Designing a minibinder for a bacterial TOBE domain-containing protein

The target was a bacterial TOBE domain-containing protein: MVTHDQEEALTMADRILVMDKGRLAQNGSPFDIYDRPATPFVAAFIGSMNFLQNAVKVGDAVYRVGGCDLQIKGENGTRREAVGSSATIAIRPEDIMIWADRREAHNTVLTEVQRIEYRGSIFRVGLQLKACNENTALVEADVPSEKIRRLNICPAMALPVQFPMDRLRVYSA

The starting binder had 67 residues: QRWRRVILIGPVEIDGRTFHLDSAEVRPSDDGENILVQVFRAGDETYERPIVVDDEVAELVAAAVAQ

Computed backbone of the complex, before any changes:
């Protein structure tokens, strides 16, 4: 079957072959295509993805984007790239943790709520990263409706979030 | 229904309009190359995009269409 409908492919296929301009961008199971997109093209095409552009490798598995240092767990990182290399960091809206109240959690970033979009059981929340004042970094997070009500999340609210180390993706610039 | 293989081909933008894949097939050229012929659609309007592909891609598309 050949289709442009990602929902059909993700639900109905044993294997998905994602094509970009006549070339094979990725071949994998529905889970692998979604969970481990091989390129920014696949990541942007399948589901929703946040891209943090203009990141720079500053250490082993550590990338700086807009004044924020993000630690990234090995397998999805580009460990062999030199310090100073440019990269794009990606994370899905559903993987961003909003309640980031654990003091020992890596990759906790302060944000400001910019907008809230109702989507039923979840809200899509637009978040401005405060540590990224040199770049306007805006990310979207999917937040359960119960958590919106319980925390009284509203526009202009300061909101700590966590980018889990194992959910961040790194792509070469 | 389940399919063994699904090929996903993303949309193209032409003159500010988004066209989605409608169909695709592989045809041989006179030069012995494999041509992936993609038909994209926006409403009643279609756009055909032929592109040369290697033997691996041609086999994968042919297998996906045949399932």
């Amino acid at each position: 079957m050949v289709t442009h409908d990602q929902e059909e492919a993700l639900t109905m296929a044993d294997r998905i072959l994602v094509m970009d301009k006549g070339r094979l961008a990725q071949n994998g199971s529905p889970f692998d295509i979604y969970d481990r997109p091989a390129t920014p093209f696949v990541a942007a095409f399948i589901g929703s993805m946040n891209f943090l552009q203009n990141a720079v490798k500053v250490g082993d598995a550590v990338y700086r984007v807009g004044g924020c240092d993000l630690q990234i767990k090995g397998e999805n990182g580009t460990r062999r790239e030199a310090v100073g290399s440019s990269a794009t960091i990606a994370i899905r809206p559903e993987d961003i943790m909003i309640w980031a109240d654990r003091r020992e959690a890596h990759n906790t970033v302060l944000t400001e709520v910019q907008r809230i979009e109702y989507r039923g059981s979840i809200f899509r929340v637009g978040l401005q990263l405060k540590a990224c004042n040199e770049n306007t970094a805006l990310v979207e997070a999917d937040v359960p409706s119960e958590k919106i009500r319980r925390l009284n999340i509203c526009p202009a609210m300061a909101l700590p979030v966590q980018f889990p180390m194992d959910r961040l993706r790194v792509y070469s610039a | 229904q389940r399919w063994r293989r699904v090929i996903l081909i993303g949309p193209v933008e032409i003159d500010g309009r988004t066209f989605h894949l409608d169909s695709a097939e592989v045809r041989p050229s006179d030069d012995g190359e494999n041509i992936l012929v993609q038909v994209f659609r926006a409403g009643d309007e279609t756009y055909e995009r032929p592109i040369v592909v290697d033997d691996e891609v041609a086999e994968l598309v042919a297998a996906a269409v045949a399932q």

The site centered on the target's N-terminal stretch, Met1 to His4, and its strand running through Arg15, Leu17 and Met19. The binder's first strand lay between them, making backbone hydrogen bonds to both, while binder Leu8 reached toward target Val18 and Phe45. All structures and binding effects described here were computed, and none came from measurements.

The first design combined Gln38Met and Arg49Ala, and as long as both were included, the binder was predicted to underperform the start. Neither original residue, on the binder's third and fourth strands, had a steady target contact. The variant could not be placed reliably, and the contacts did not explain why.

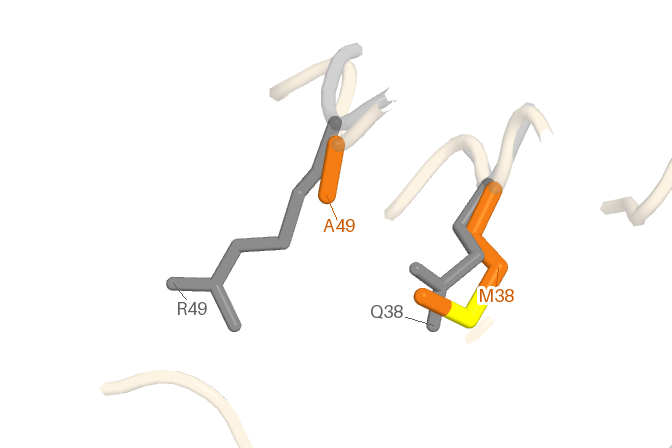
Gln38Met and Arg49Ala on the earlier pose, with old side chains gray and new ones orange; target residues, blue in other close-ups, are too distant to appear. These views use one predicted model apiece and draw its polar contacts as dashes; the text follows the consensus of the predictions, so the two can differ.

Once Arg2Asp, Arg5Leu and Val57Ala were introduced into the starting binder, modelled binding became looser, with no clear arrangement. Binder Arg2 had formed a salt bridge with target Asp14, which an aspartate could repel. Binder Arg5 and Val57 had rested on target Leu17 and Met19, respectively, so disturbed packing may also have contributed.

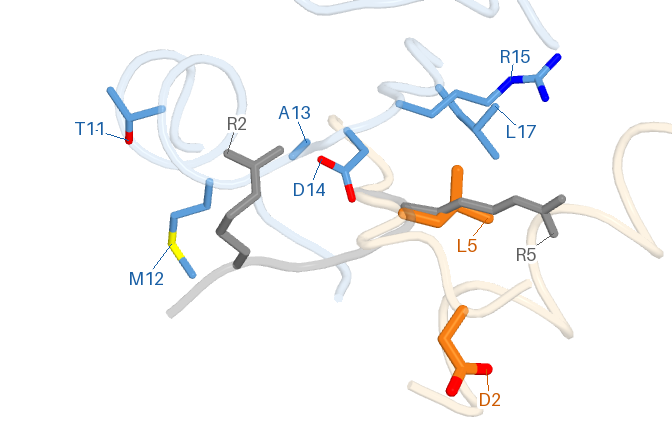
Arg5Leu and Arg2Asp near target Met12, Asp14, Arg15 and Leu17.

The variant with Gln38Met alone was predicted to bind worse than the start. Swapping this polar third-strand residue for a hydrophobic one left the placement uncertain, although the glutamine had no steady contact to lose. The first design's setback therefore did not require Arg49Ala.

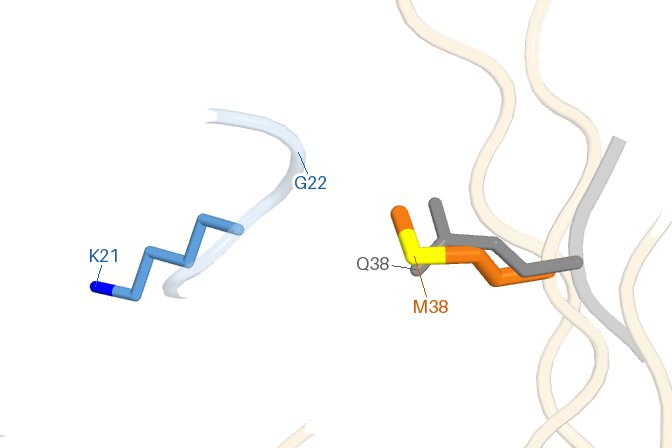
Gln38Met near target Lys21 and Gly22.

With Gln1Ala and Ala64Gly in place, predicted binding was weaker than for the start. Binder Gln1 had only grazed target Met12, but helical Ala64 had both packed against target Met1 and shared a backbone hydrogen bond with it. No dependable complex emerged, perhaps because flexible glycine loosened the helix.

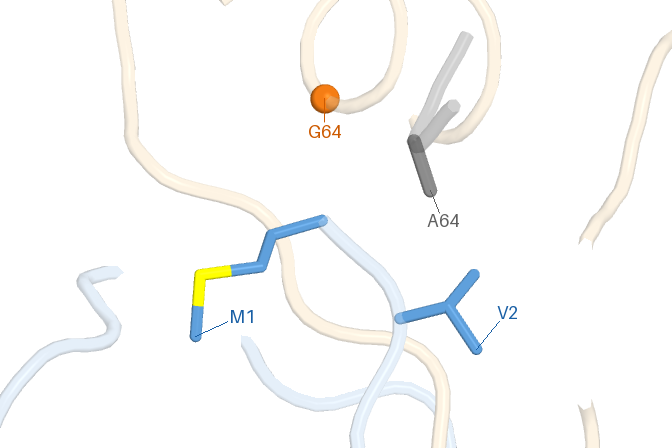
Ala64Gly beside target Met1 and Val2.

In our computational screen, Ile9Leu with Gln38Arg was predicted to weaken the starting binder's hold. Binder Ile9 had lain against target Val2 and Met19 and bonded to the backbone of target Thr3, whereas binder Gln38 had no steady partner. Leucine favors strands less than isoleucine does, which might explain the unsettled pose, though neither change was isolated.

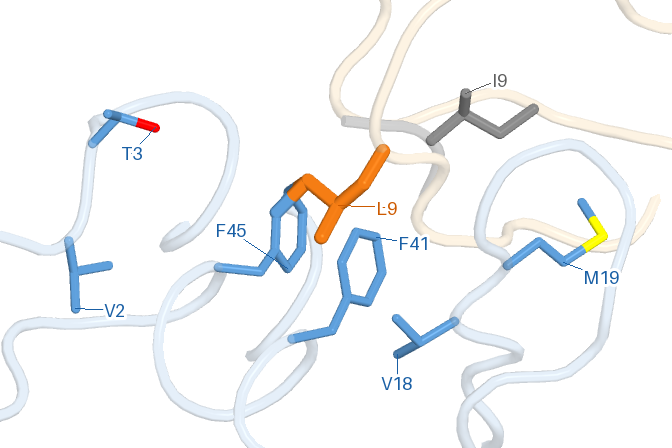
Ile9Leu among target Val2, Thr3, Met19 and Phe45.

Scoring Arg2Gln, Leu21Glu and Gln67Asp suggested poorer predicted binding than for the start, which remained the best design so far. Neutral glutamine could not keep the salt bridge to target Asp14, and glutamate put a charge where binder Leu21 had leaned on target Thr3. Terminal Gln67 of the binder had merely brushed target Met1. The new contacts were too uncertain to read.

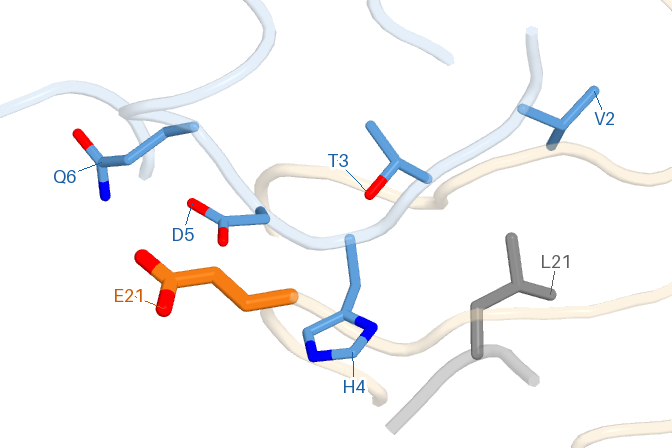
Leu21Glu on the earlier pose, near target Val2, Thr3 and His4.

As long as Val12Ile, Phe40Tyr and Ile51Leu were included, the binder was expected to outbind the start, and all three were carried forward. Binder Ile12 reached target Lys21, where the shorter valine had made no steady contact. Binder Tyr40 came lightly against target Met19 and Gly22, while Leu51 exchanged isoleucine's packing on target Lys21 and Gly22 for glancing contacts nearby.

The pose also moved, with the binder's first strand slipping along by one residue. Binder Ile7 took over Val6's pairing with target Arg15 and Leu17, binder Leu8 now paired with target Met1 and Thr3, and binder Ile9 took Leu8's place against target Val18 and Phe45. Binder Arg5 gained packing on target Met12 and a backbone bond to target Asp14, while binder Arg2 lost its salt bridge. No single change could be credited with this rearrangement.

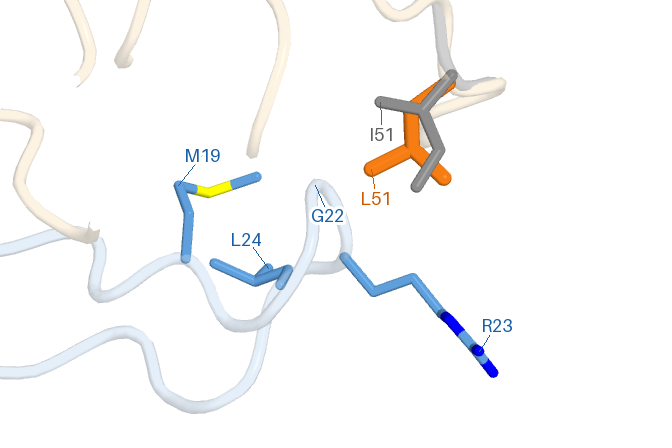
Ile51Leu near target Met19, Gly22, Arg23 and Leu24, with the old binder laid onto the new pose.

Once Arg5Asn and Ile7Met were added, the binder was predicted to bind about as before, and neither was kept. Binder Asn5 retained the backbone bonds to target Asp14 and Arg15, trading packing on target Met12 for a hydrogen bond to its backbone. Binder Met7 preserved isoleucine's contacts and also reached target Thr3 and Glu8. Both apparently did enough of the old residues' work.

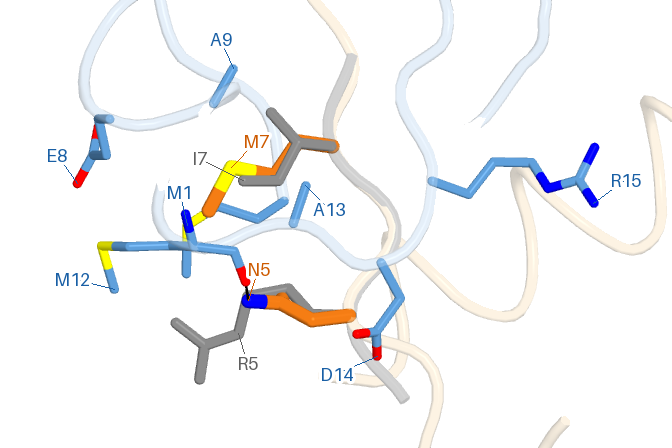
Ile7Met and Arg5Asn beside target Glu8, Ala9, Met12 and Asp14.

The variant carrying Ile7Val and Ile9Leu was predicted to bind far worse than the best design so far, and had no trustworthy pose. Binder Ile7 had nestled among target Met1, Ala9, Met12 and Ala13, and binder Ile9 against a patch including target Thr3, Val18 and Phe45. Both replacements were hydrophobic, suggesting that size or branching mattered at one or both positions.

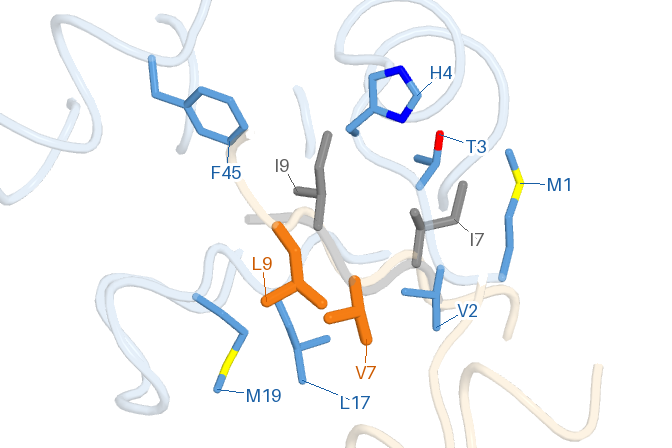
Ile9Leu and Ile7Val near target Met1, Thr3, Leu17 and Phe45.

With Leu8Tyr and Ala24Ile in place, computed binding was weaker than for the best design so far. Binder Leu8 had rested on target Leu17 while pairing with the target's N-terminal stretch, and binder Ala24 had just reached target Val2. Larger side chains may have crowded this area, but the model was too uncertain to show it.

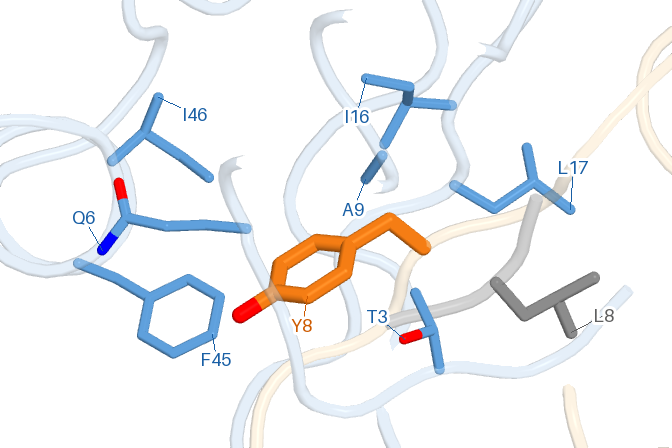
Leu8Tyr on the earlier pose, near target Thr3, Leu17 and Phe45.

In our computational screen, Trp3Tyr was predicted to strengthen binding, and it joined the best design so far. In the binder's opening loop, tryptophan had packed against target Asp14 and Arg15, whereas the smaller tyrosine only skimmed Asp14. Farther along, binder Pro11 gained contact with target Phe41. The strand may have settled more comfortably, but the local contacts did not explain the gain.

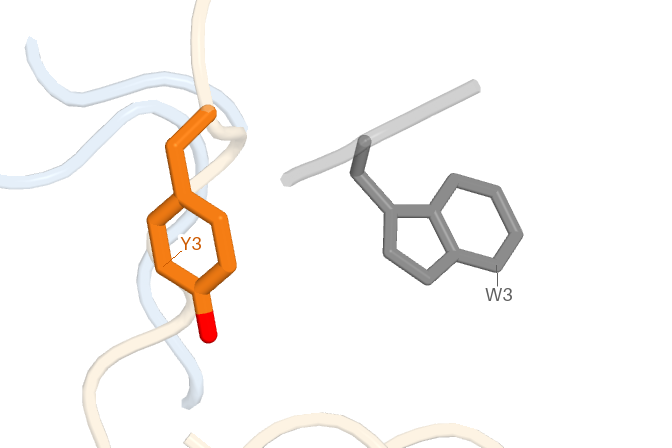
Trp3Tyr with the old binder laid onto the new pose and no target residue close enough to draw.

Scoring Pro11Ala with Asp30Glu suggested far better predicted binding, and both were carried forward. Binder Pro11, in the first strand, had touched target Phe41 and Phe45. Alanine kept the Phe45 contact and added backbone hydrogen bonds to target Met19 and Lys21. Proline lacks the amide hydrogen used in strand pairing, so replacing it plausibly let the pairing extend. Binder Tyr40 also settled onto target Gly22, while binder Arg49 lost both a hydrogen bond to target Lys21 and a close approach to the like-charged target Arg23. Binder position 30 had no steady contact before or after, making alanine the likelier cause, although it was never tried alone.

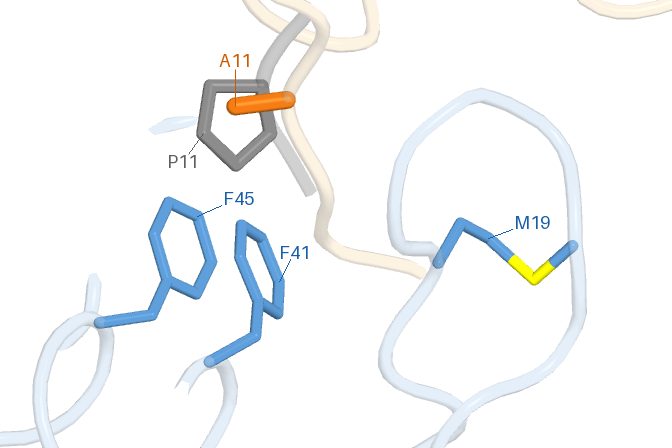
Pro11Ala beside target Met19, Phe41 and Phe45.

As long as Val6Gln and Leu36His were included, the binder was predicted to fall far short of the best design so far. Binder Val6 had shared a backbone bond with target Met1, and binder Leu36 had lightly touched target Met19. The complex became uncertain, possibly because polar replacements destabilized the binder's own sheet.

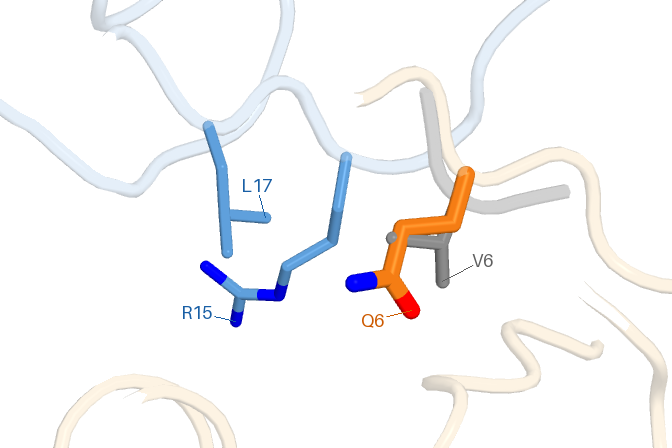
Val6Gln near target Arg15 and Leu17.

Once Arg5Gln, Ile9Val and Leu21Asn were introduced, modelled binding became far looser, without a reliable placement. Valine offered less bulk toward target Val18 and Phe45, and asparagine replaced the binder leucine that had covered target Val2. Lost hydrophobic packing was a reasonable explanation, since glutamine could in principle have kept binder Arg5's backbone bonds.

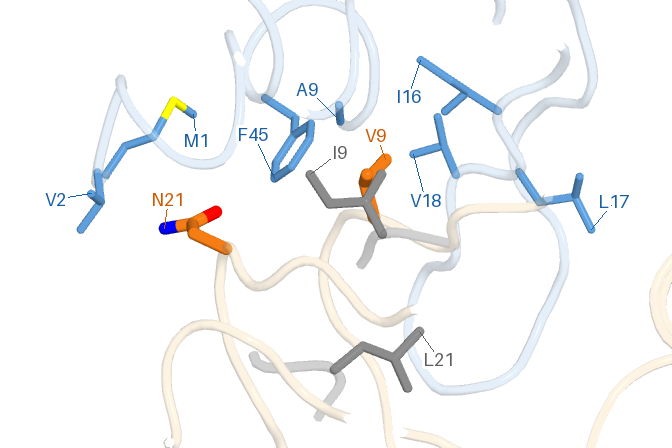
Ile9Val and Leu21Asn near target Val2, Val18 and Phe45.

The variant with Arg49Gly, Leu60Trp and Val61Asn was expected to bind far worse than the best design so far. On the binder's helix, Leu60 had pressed on target Leu17, with Val61 just touching it, while binder Arg49 had grazed target Gly22. A bulky ring and a polar neighbor may have spoiled the helix packing, and glycine may have loosened the fourth strand. No clear structure distinguished these possibilities.

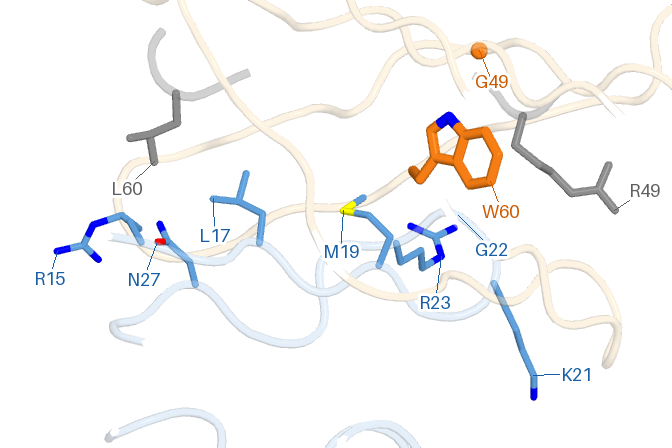
Leu60Trp and Arg49Gly on the earlier pose, near target Leu17, Met19 and Gly22.

With Leu8Arg, Ser23Tyr and Tyr40Arg in place, predicted binding was far weaker, and the pose was unresolved. Arginines replaced both the binder leucine against target Leu17 and the binder tyrosine that packed and hydrogen-bonded at target Gly22. Burying those charges would probably have been costly. Binder position 23, previously just touching target Val2, also became much bulkier.

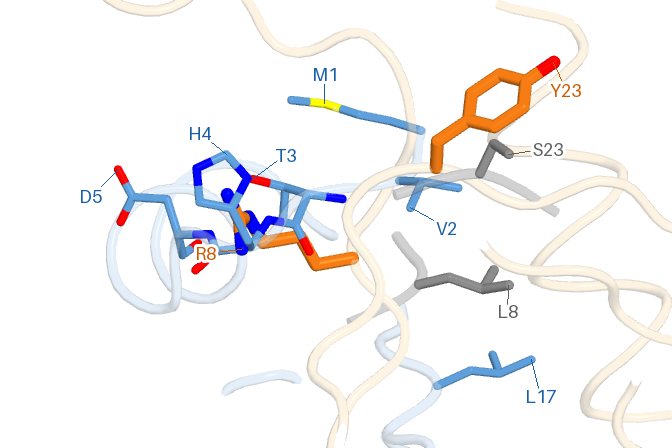
Leu8Arg and Ser23Tyr on the earlier pose, near target Met1, Val2, Thr3 and Leu17.

In our computational screen, Arg5Thr, Leu21Ile and Gln38Arg were predicted to weaken binding greatly. Binder Thr5 kept arginine's contacts, but Ile21 no longer covered target Val2, and binder Arg38 lost the packing and hydrogen bond that glutamine by then made with target Gly22. The pose shifted, separating binder Val6 and Ile7 from target Met1. New contacts farther along the strand apparently did not compensate.

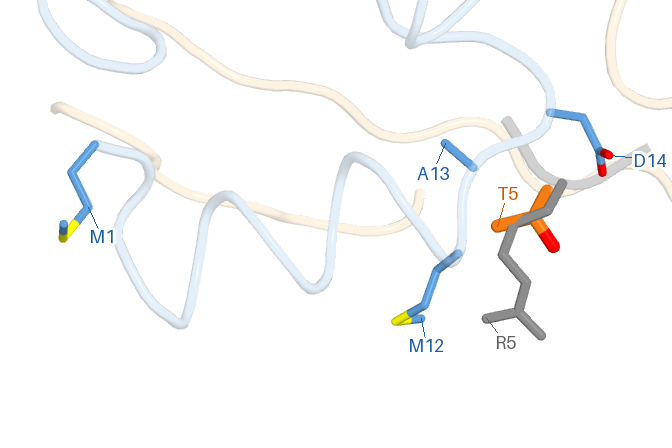
Arg5Thr beside target Met1, Met12, Ala13 and Asp14.

Scoring Ile7Asn with Gln67Asn suggested far poorer predicted binding, with no convincing arrangement. Binder Gln67 had little contact with target Met1, so the likelier problem was placing polar asparagine in the hydrophobic patch of target Met1, Ala9, Met12 and Ala13, where its amide would have had few partners.

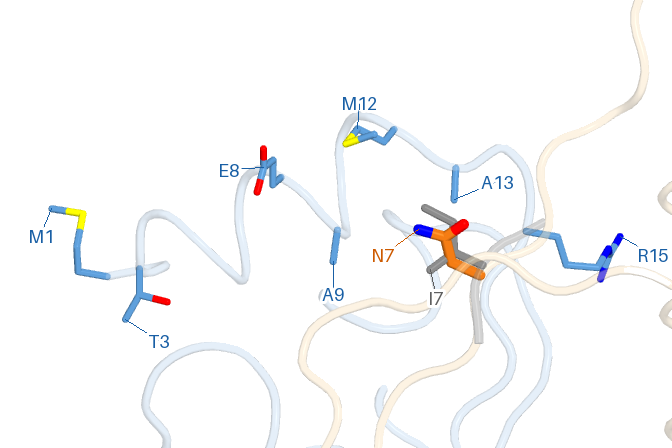
Ile7Asn among target Met1, Ala9, Met12 and Ala13.

As long as Ile7Val, Ser23Ala and Arg49Ala were included, the binder was predicted to trail the best design so far by a wide margin. Binder Val7 still paired with target Arg15 and Leu17 but packed only against target Ala13. In the shifted pose, binder Ala23 brushed target Asp5 and Ala9 instead of Val2, binder Ala49 had no steady contact, and binder Val6 and Leu8 lost their backbone bonds to the target's N-terminal stretch. The longer isoleucine may have helped hold that stretch in place.

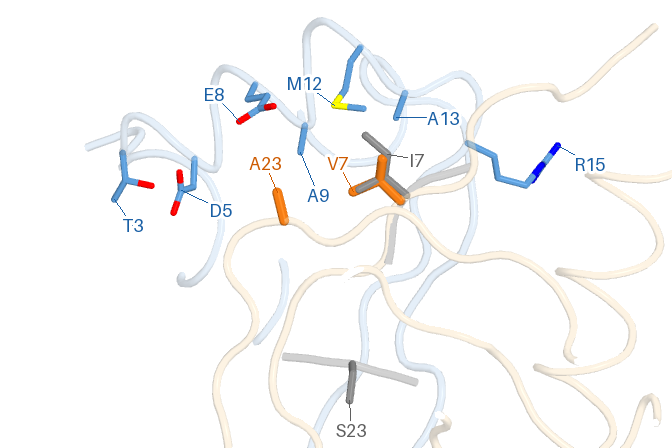
Ile7Val and Ser23Ala near target Asp5, Ala9, Met12 and Ala13.

The best design overall carried Trp3Tyr, Pro11Ala, Val12Ile, Asp30Glu, Phe40Tyr and Ile51Leu. It was predicted to bind far better than the start, with a confidently modelled interface.

Its sequence was: QRYRRVILIGAIEIDGRTFHLDSAEVRPSEDGENILVQVYRAGDETYERPLVVDDEVAELVAAAVAQ

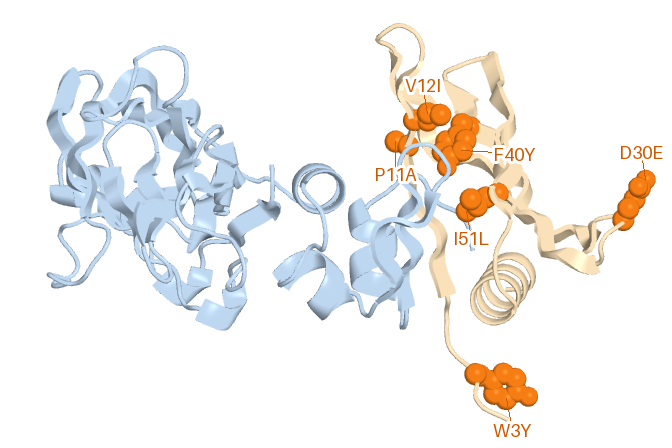
The final complex, with the target pale blue, the binder pale orange and side chains that differ from the start as orange spheres.

The predictions favored a binder strand paired on both edges, with target Met1 and Thr3 on one side and target Asp14 through Lys21 on the other. Binder positions 5 to 12 carried most of this interface. The preferred residues were isoleucine at 7 against target Met1 and Met12, leucine at 8 against target Leu17, and isoleucine at 9 against target Val18 and Phe45. Alanine at 11 left the backbone free to pair, and isoleucine at 12 reached target Lys21. Position 5 bonded largely through its backbone, and asparagine there was tolerated together with methionine at 7.

Around that strand, the favored binder had Leu21 on target Val2, Leu60 on target Leu17, Leu51 on target Arg23, and neutral hydrogen bond donors, Gln38 and Tyr40, at target Gly22. Tyrosine was preferred to tryptophan at binder position 3. Although most changes were tried in groups, the predictions argued against proline at 11, shorter or polar residues at 7, altered size or branching at 9, bulky rings at 8 or 60, and arginine at 8, 38 or 40.